# Minibinder trials against a Chloroflexota nucleotidyltransferase domain-containing protein

Target sequence: MTRLPKLASNERLALNEYLARLRQQFAEKIVHVWLYGSKARGDSGSEADIDLLVVTQADGWEFEKKVNRLAVEIDLAYDVVLSDHLVDIDRFKQMAARHEPLYHSIQREGVDLWTTELQPTT

Starting binder: MTLNQKIIIVLKKIIEGLEDIIKIPYNKMKAEGTYGAEMEFHKQKMKLLKIILAIQKVIKRLREEDAQ

In silico complex, binder last:
């Protein structure tokens, strides 16, 4: 069973940098980083967004701004589109309880990047 | 005060205005809590944050000019 998605080289570098910075700056506040959507399914084109659901312990505009700004910086540096949608753990539990479409997508096809390191392509 | 310092003050006020613009619908989106509202707000937020980052790069350049 292949759980790791096939990504272009710049996309892997971008995700690795994003995850490294999250671990450096926000490690205590991050619970999951789920890759979902066409990149997780492996049916994306090269120009598709990299869809991330970031499940957090923290909430608030100032925290979300800092994390989203990091993604914008990486988008520009690596020529990718990281769509890092943040939800706190209570909202994630609510998504599960309400059977929301995004939660089902995560359950079917999501890859938890927070507990799985991406390997560089060599 | 240099011309660049006056320009930086204006640019910082513009950034503050953009952050206020995003913050209001952010609070409303969190209260609604629907998937659709969250995704639409997220797209607009990412666009505005790119603009803010571009303005901050201009501010950095103006400070560097004054330091020379």
């Amino acid at each position: 069973m292949t759980r790791l998605p096939k990504l272009a080289s710049n996309e892997r570098l971008a995700l690795n940098e994003y995850l490294a910075r999250l671990r450096q700056q926000f490690a205590e506040k991050i619970v999951h980083v789920w890759l979902y959507g066409s990149k997780a399914r492996g049916d994306s084109g090269s120009e598709a967004d990299i869809d991330l659901l970031v499940v957090t312990q923290a909430d608030g505009w100032e925290f979300e701004k800092k994390v989203n700004r990091l993604a914008v910086e990486i988008d520009l540096a690596y020529d990718v589109v990281l769509s890092d949608h943040l939800v706190d753990i209570d909202r994630f539990k609510q998504m599960a309880a309400r059977h929301e479409p995004l939660y089902h997508s995560i359950q079917r096809e999501g890859v938890d990047l927070w507990t799985t390191e991406l390997q560089p392509t060599t | 005060m240099t011309l660049n310092q006056k320009i930086i003050i204006v640019l910082k006020k513009i950034i503050e205005g953009l952050e206020d613009i995003i913050k209001i619908p952010y609070n409303k989106m969190k209260a609604e809590g629907t998937y659709g509202a969250e995704m639409e707000f997220h797209k607009q937020k990412m666009k505005l944050l790119k603009i803010i980052l571009a303005i901050q790069k201009v501010i950095k350049r103006l400070r560097e000019e004054d330091a020379q």

Every structure and binding outcome here is a computational prediction, not a measurement.

## Around the target's W61, H85 and R91

Trial 1 makes K23E/E38M in the binder, which is predicted to bind more loosely than the starting design. Originally K23, on the first helix, rests against the target's W61, and E38, on the second, forms a salt bridge with the target's R91. The variant has no reliable pose, so the loss cannot be traced to either replacement. The start remains the working design.

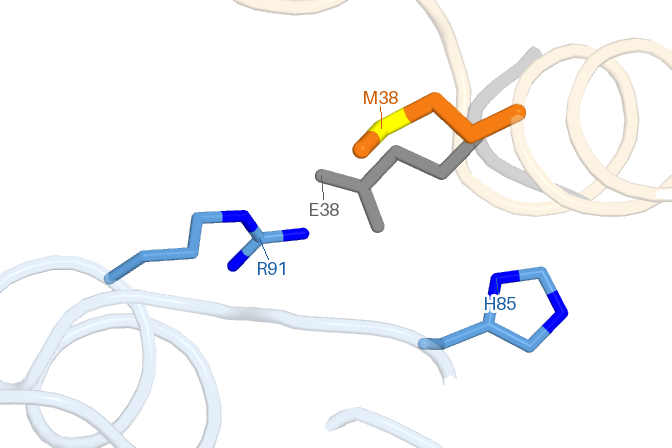
E38M beside the target's H85 and R91, with the old side chain gray, the new one orange and target residues blue. Throughout, dashed lines are the polar contacts of just the one model drawn; a bond that most other predictions lack is treated as absent in the text.

If trial 2's E19D/F41M goes ahead, the working design is expected to be roughly matched. On the first helix, the shorter D19 keeps the salt bridge that E19 makes with the target's K65. On the second, F41 only grazes the target's W61, and M41 finds no lasting partner. Little changes at the interface, and neither replacement is kept.

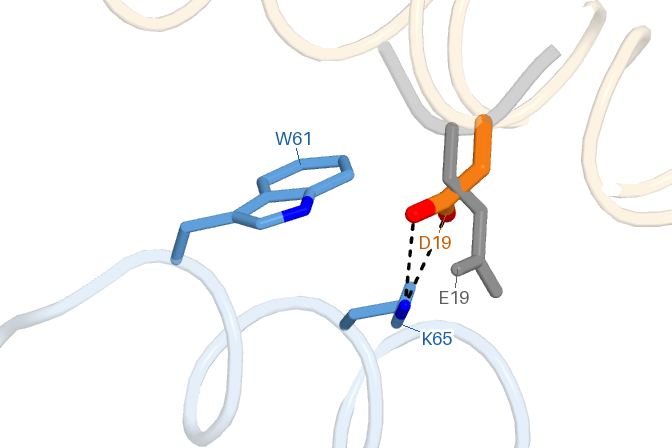
E19D with the target's W61 and K65.

Relative to the working design, E38R in trial 3 gives a binder of about equal predicted strength. The salt bridge to the target's R91 gives way to neighboring positive charges, and the binder's K45 leaves the target's W61. That a charge reversal costs so little suggests this exchange matters little to the interface as a whole. E38 stays.

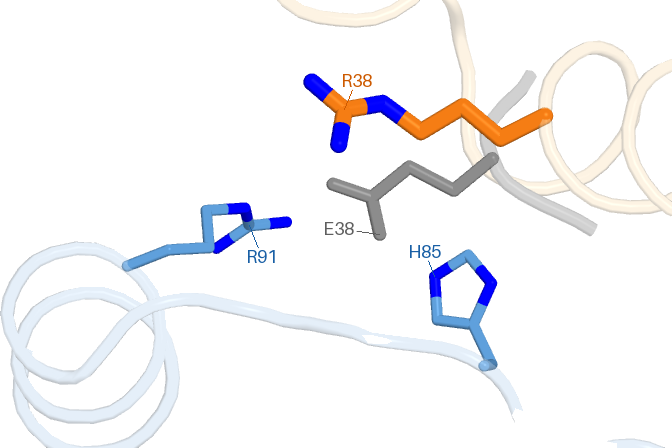
E38R near the target's H85 and R91.

Trial 4's I22L/H42K variant shows reduced predicted binding. The binder's I22 sits against the target's W61, while H42, on the second helix, hydrogen-bonds to the target's S83 and lies along strand residues D84 and H85. A flexible lysine may fit there less well than a flat ring, but the variant's placement is uncertain and I22L could equally be responsible. Both are dropped.

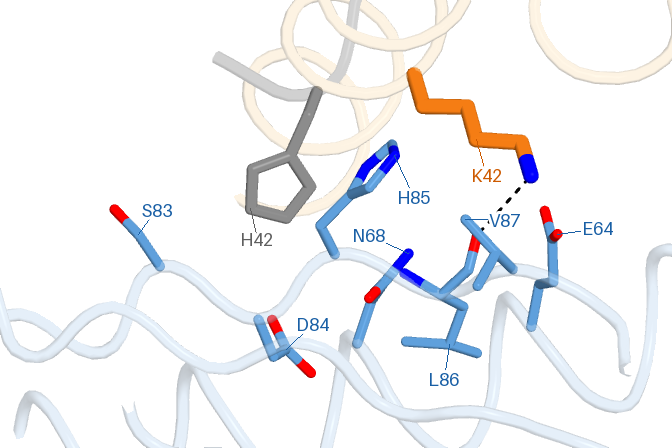
H42K among the target's E64, N68 and S83 through V87.

Carrying E38M/F41Y in trial 5, the binder is predicted to attach more firmly. M38 gives up the salt bridge to the target's R91 and only brushes H85, while Y41, like F41, skims the target's W61. These light contacts do not explain the gain. Nearby, the binder's H42 moves its hydrogen bond from the target's S83 to the backbone of D84, and the binder's M46 meets the target's A71. The pair enters the working design with the credit undivided.

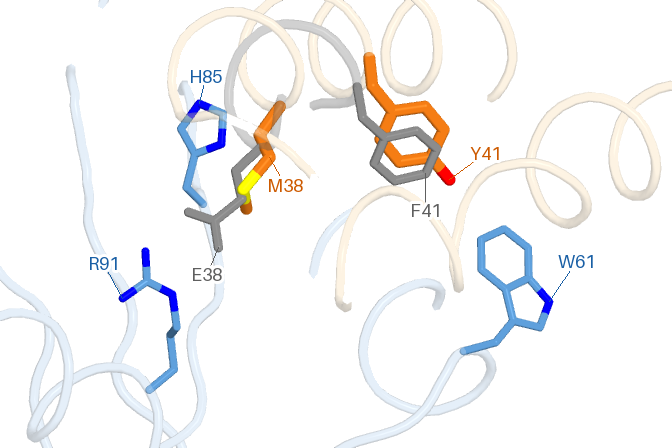
E38M/F41Y with the target's W61, H85 and R91.

## The start of the second helix and the adjoining loop

The binder with Y35S, in trial 6, outbinds the working design by a large predicted margin. Y35, at the start of the second helix, hydrogen-bonds to the target's Y36 and leans on L102. The much smaller serine instead hydrogen-bonds to the target's loop residue E100, and the binder shifts. Its M38 now reaches the target's V87, and its K30 trades a salt bridge with the target's E64 for one with D88. Removing the ring plausibly lets the helices settle into a better position. Y35S is carried forward.

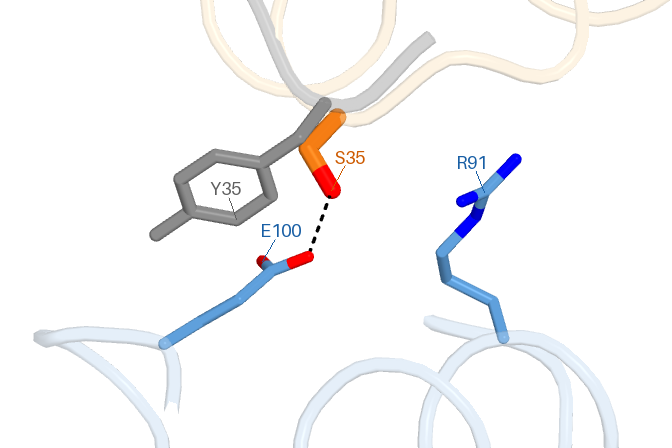
Y35S with the target's R91 and E100, the old binder overlaid on the new pose.

In trial 7, M38E produces about equivalent predicted binding. In the shifted pose, M38 nestles among the target's H85, V87, R91 and M95. Glutamate loses V87 and M95 but hydrogen-bonds to H85 and restores the R91 salt bridge, so polar contacts seem to compensate for nonpolar ones. The binder's S35 also loses its hydrogen bond to the target's E100, suggesting that this bond is dispensable. M38 stays.

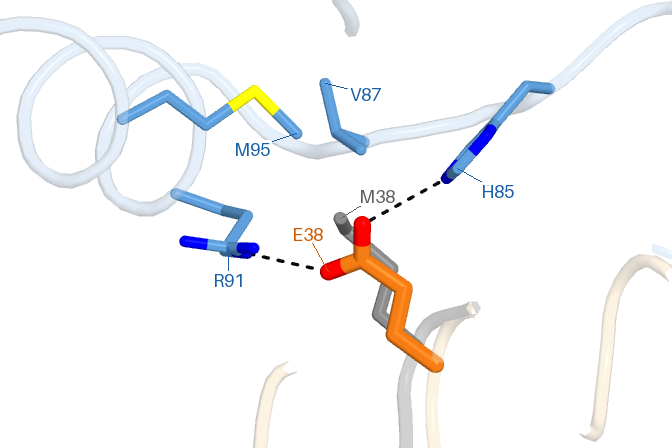
M38E among the target's H85, V87, R91 and M95.

With trial 8's Y26I/T34D, the working design is expected to remain by far the better binder. Y26, on the first helix, lies against the target's G60, W61 and E64 and hydrogen-bonds to the backbone of G60 and W61. Isoleucine offers neither the broad ring nor the hydroxyl. The binder's loop residue T34 only grazes the target's R91, making Y26I the likelier cause, though it is not tested alone and the variant cannot be placed with confidence. Neither is kept.

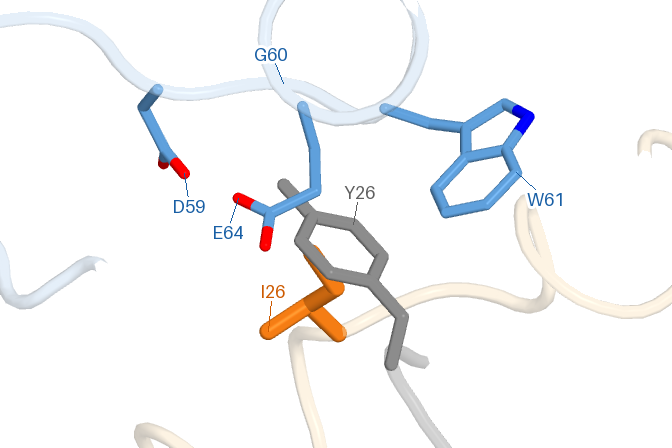
Y26I with the target's D59, G60, W61 and E64, the variant overlaid on the earlier design's pose.

Relative to the working design, K12E/S35Y in trial 9 makes a far poorer binder in the prediction. Position 12, on the first helix, has no stable target contact with either residue. Y35 exchanges serine's hydrogen bond to the target's E100 for contact with L102, and the pose moves. The binder's K30 returns from the target's D88 to E64, and the binder's E19 loses its salt bridge with the target's R69. This resembles trial 6 in reverse, although K12E may contribute. The pair is discarded.

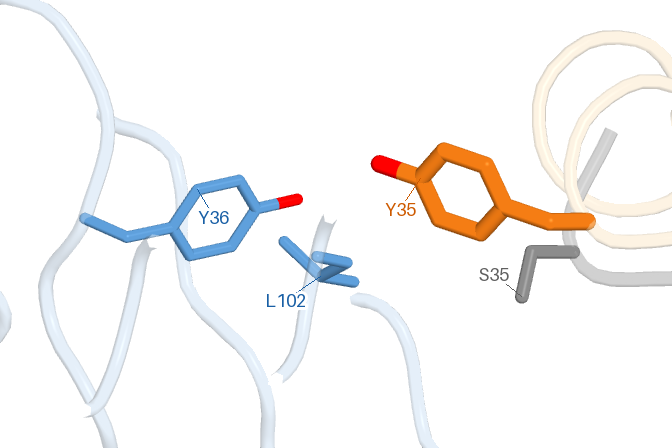
S35Y with the target's Y36 and L102, the old binder overlaid on the new pose.

Trial 10's K12E/M38E variant shows sharply reduced predicted binding. E38 again pairs with the target's R91 and E12 has no steady partner, but the binder's Y26 loses its hydrogen bonds to the target's G60 and W61 backbone. Since M38E alone is about neutral, the loss points to K12E or the combination. The charge reversal might disturb the binder's own helices or its overall electrostatics, which the contacts cannot establish. The working design stands.

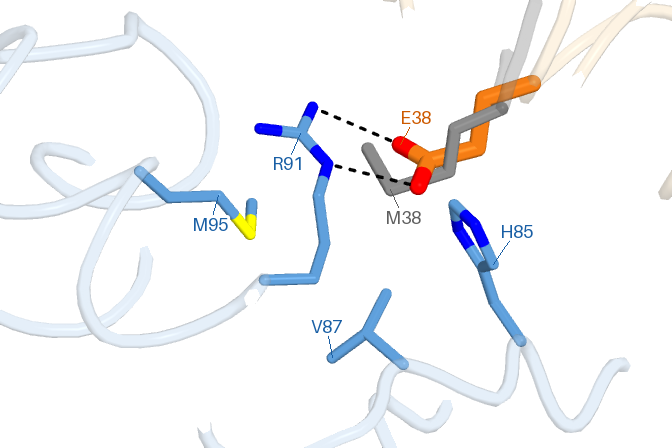
M38E with the target's H85, V87, R91 and M95.

## Along the second helix and across to the first

Carrying M38Q/L53F in trial 11, the binder is expected to attach much less firmly. Q38 hydrogen-bonds to the target's R91 but gives up methionine's nonpolar contacts. Farther along the helix, L53 fits against the target's helical residues V72, D75 and L76, whereas F53 lies against R69, V72 and E73. The pose shifts, and the binder's Y41 loses its hydrogen bond to the target's E64. The larger ring may displace the helix, but its effect cannot be separated from that of M38Q. Both are dropped.

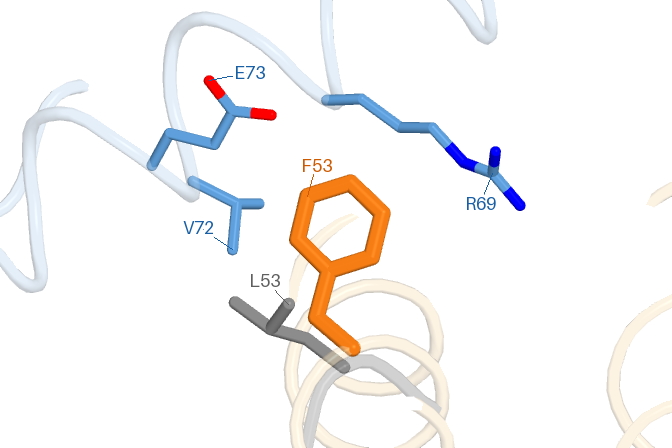
L53F with the target's R69, V72 and E73, the old binder overlaid on the new pose.

The binder with S35I, in trial 12, roughly matches the working design in predicted binding. Isoleucine cannot make serine's hydrogen bond to the target's E100, but it tucks against Q94, M95 and E100, and the binder's M39 reaches the target's L102. Position 35 thus appears to accept polar or nonpolar side chains if they fit the pose. S35 stays.

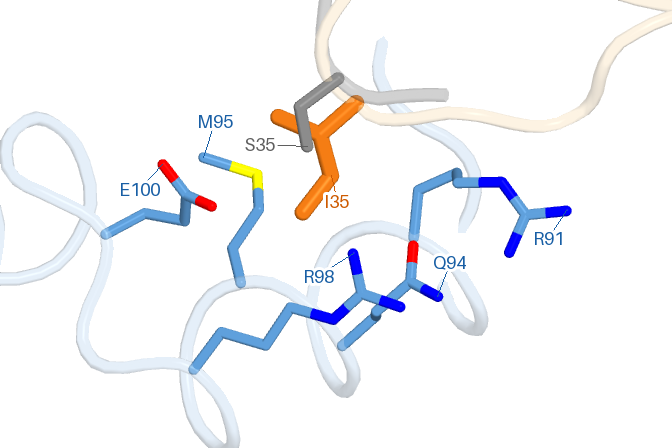
S35I with the target's R91, Q94, M95, R98 and E100.

In trial 13, I7T/S35Y produces far looser predicted binding. Neither I7 nor T7, early in the first helix, engages the target steadily. Y35 again rests on the target's L102 and the pose shifts, costing the binder's E19 its salt bridge to the target's R69 and the binder's Y26 its hydrogen bond to the target's W61 backbone. The echo of trial 9 implicates tyrosine, though I7T could also weaken the binder's fold. Neither is kept.

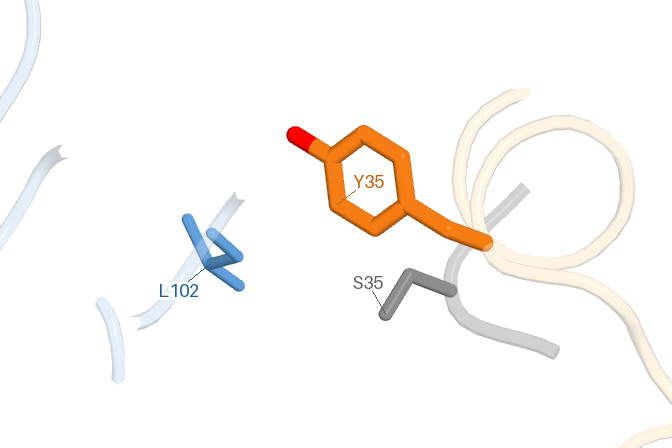
S35Y beside the target's L102, the old binder overlaid on the new pose.

If trial 14's Y41H/L49S goes ahead, the working design is expected to be about matched. Y41 now lies against the target's E64 and hydrogen-bonds to it, while H41 hardly reaches it. Two turns along, L49 covers the target's N68 and V72. S49 instead hydrogen-bonds to N68, as the binder's K45 loses its own bond to that residue. The new polar contact may offset some lost packing. The working design is unchanged.

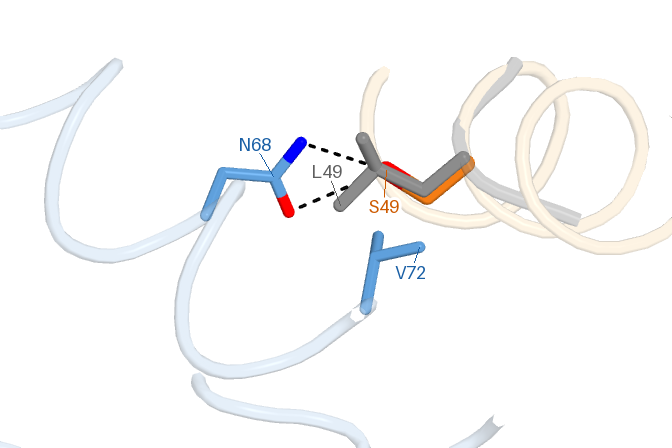
L49S with the target's N68 and V72.

Relative to the working design, K23D/H42L in trial 15 makes a much poorer predicted binder. Aspartate lacks the long chain that K23 lays against the target's W61, and leucine cannot reproduce H42's hydrogen bond to the target's S83. No dependable pose emerges. Both positions also change in earlier losing pairs, but neither is tested alone. The replacements are discarded.

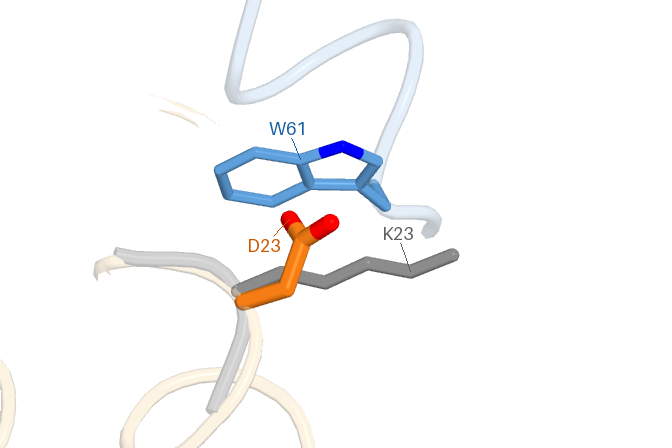
K23D beside the target's W61, the variant overlaid on the earlier design's pose.

Trial 16's S35Y/Q56Y variant shows essentially unchanged predicted binding. Here Y35 lies along the target's E100, P101 and L102 and hydrogen-bonds to the L102 backbone, without the shift seen in trials 9 and 13. Toward the helix's other end, Q56 only skims the target's V72 and L76, while Y56 takes over from the binder's I52 against V72. Tyrosine at 35 can therefore be accommodated, perhaps because Y56 helps hold the pose. The pair is not adopted.

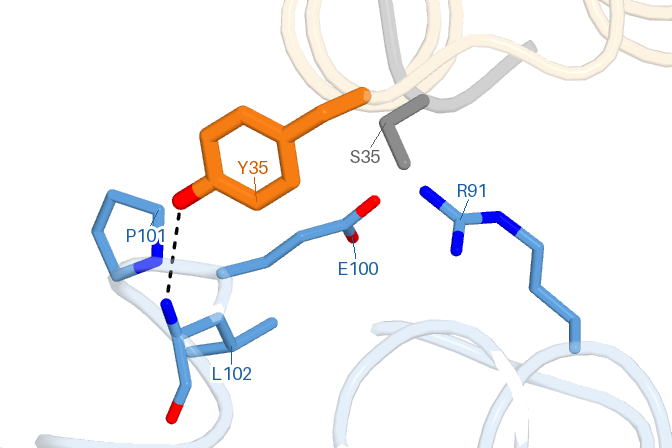
S35Y with the target's R91, E100, P101 and L102.

## The whole interface

The best design is the working design from trial 6, carrying Y35S/E38M/F41Y. It is predicted to bind far better than the start, with a confidently modelled interface.

Final binder: MTLNQKIIIVLKKIIEGLEDIIKIPYNKMKAEGTSGAMMEYHKQKMKLLKIILAIQKVIKRLREEDAQ

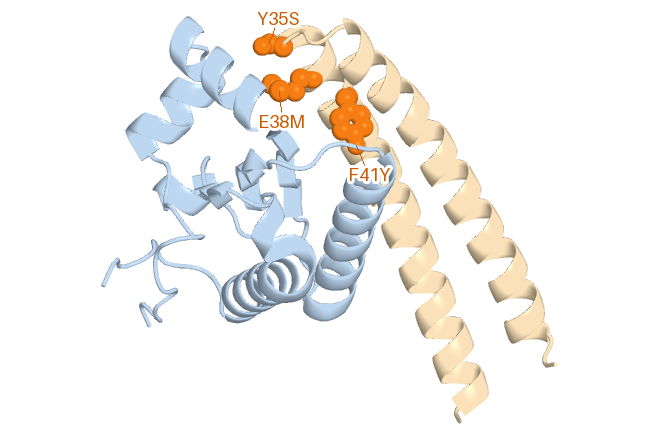
The final complex, with the target pale blue, the binder pale orange and side chains that differ from the start as orange spheres.

The predictions favor a first helix that covers the target's W61 with I22, the long chain of K23 and the ring of Y26, whose hydroxyl can reach the target's backbone. Charges flank this patch, with the binder's E19 facing the target's R69 and the binder's K30 facing the target's D59 and D88.

On the second helix, they favor H42 and K45 as hydrogen-bonding partners for the target's strand at S83 and D84, and an aliphatic L53 against the target's V72 and L76. The clearest single gain comes at binder position 35, where serine suits the target's E100 loop and isoleucine does about as well. Position 38 accepts methionine or glutamate, and positions 41 and 49 tolerate smaller polar residues when changed together.

The predictions generally disfavor tyrosine at 35, except alongside Y56. They also caution against acids at binder positions 12 and 23, replacing Y26 or H42, and an aromatic ring at 53, although each of these warnings rests on paired replacements.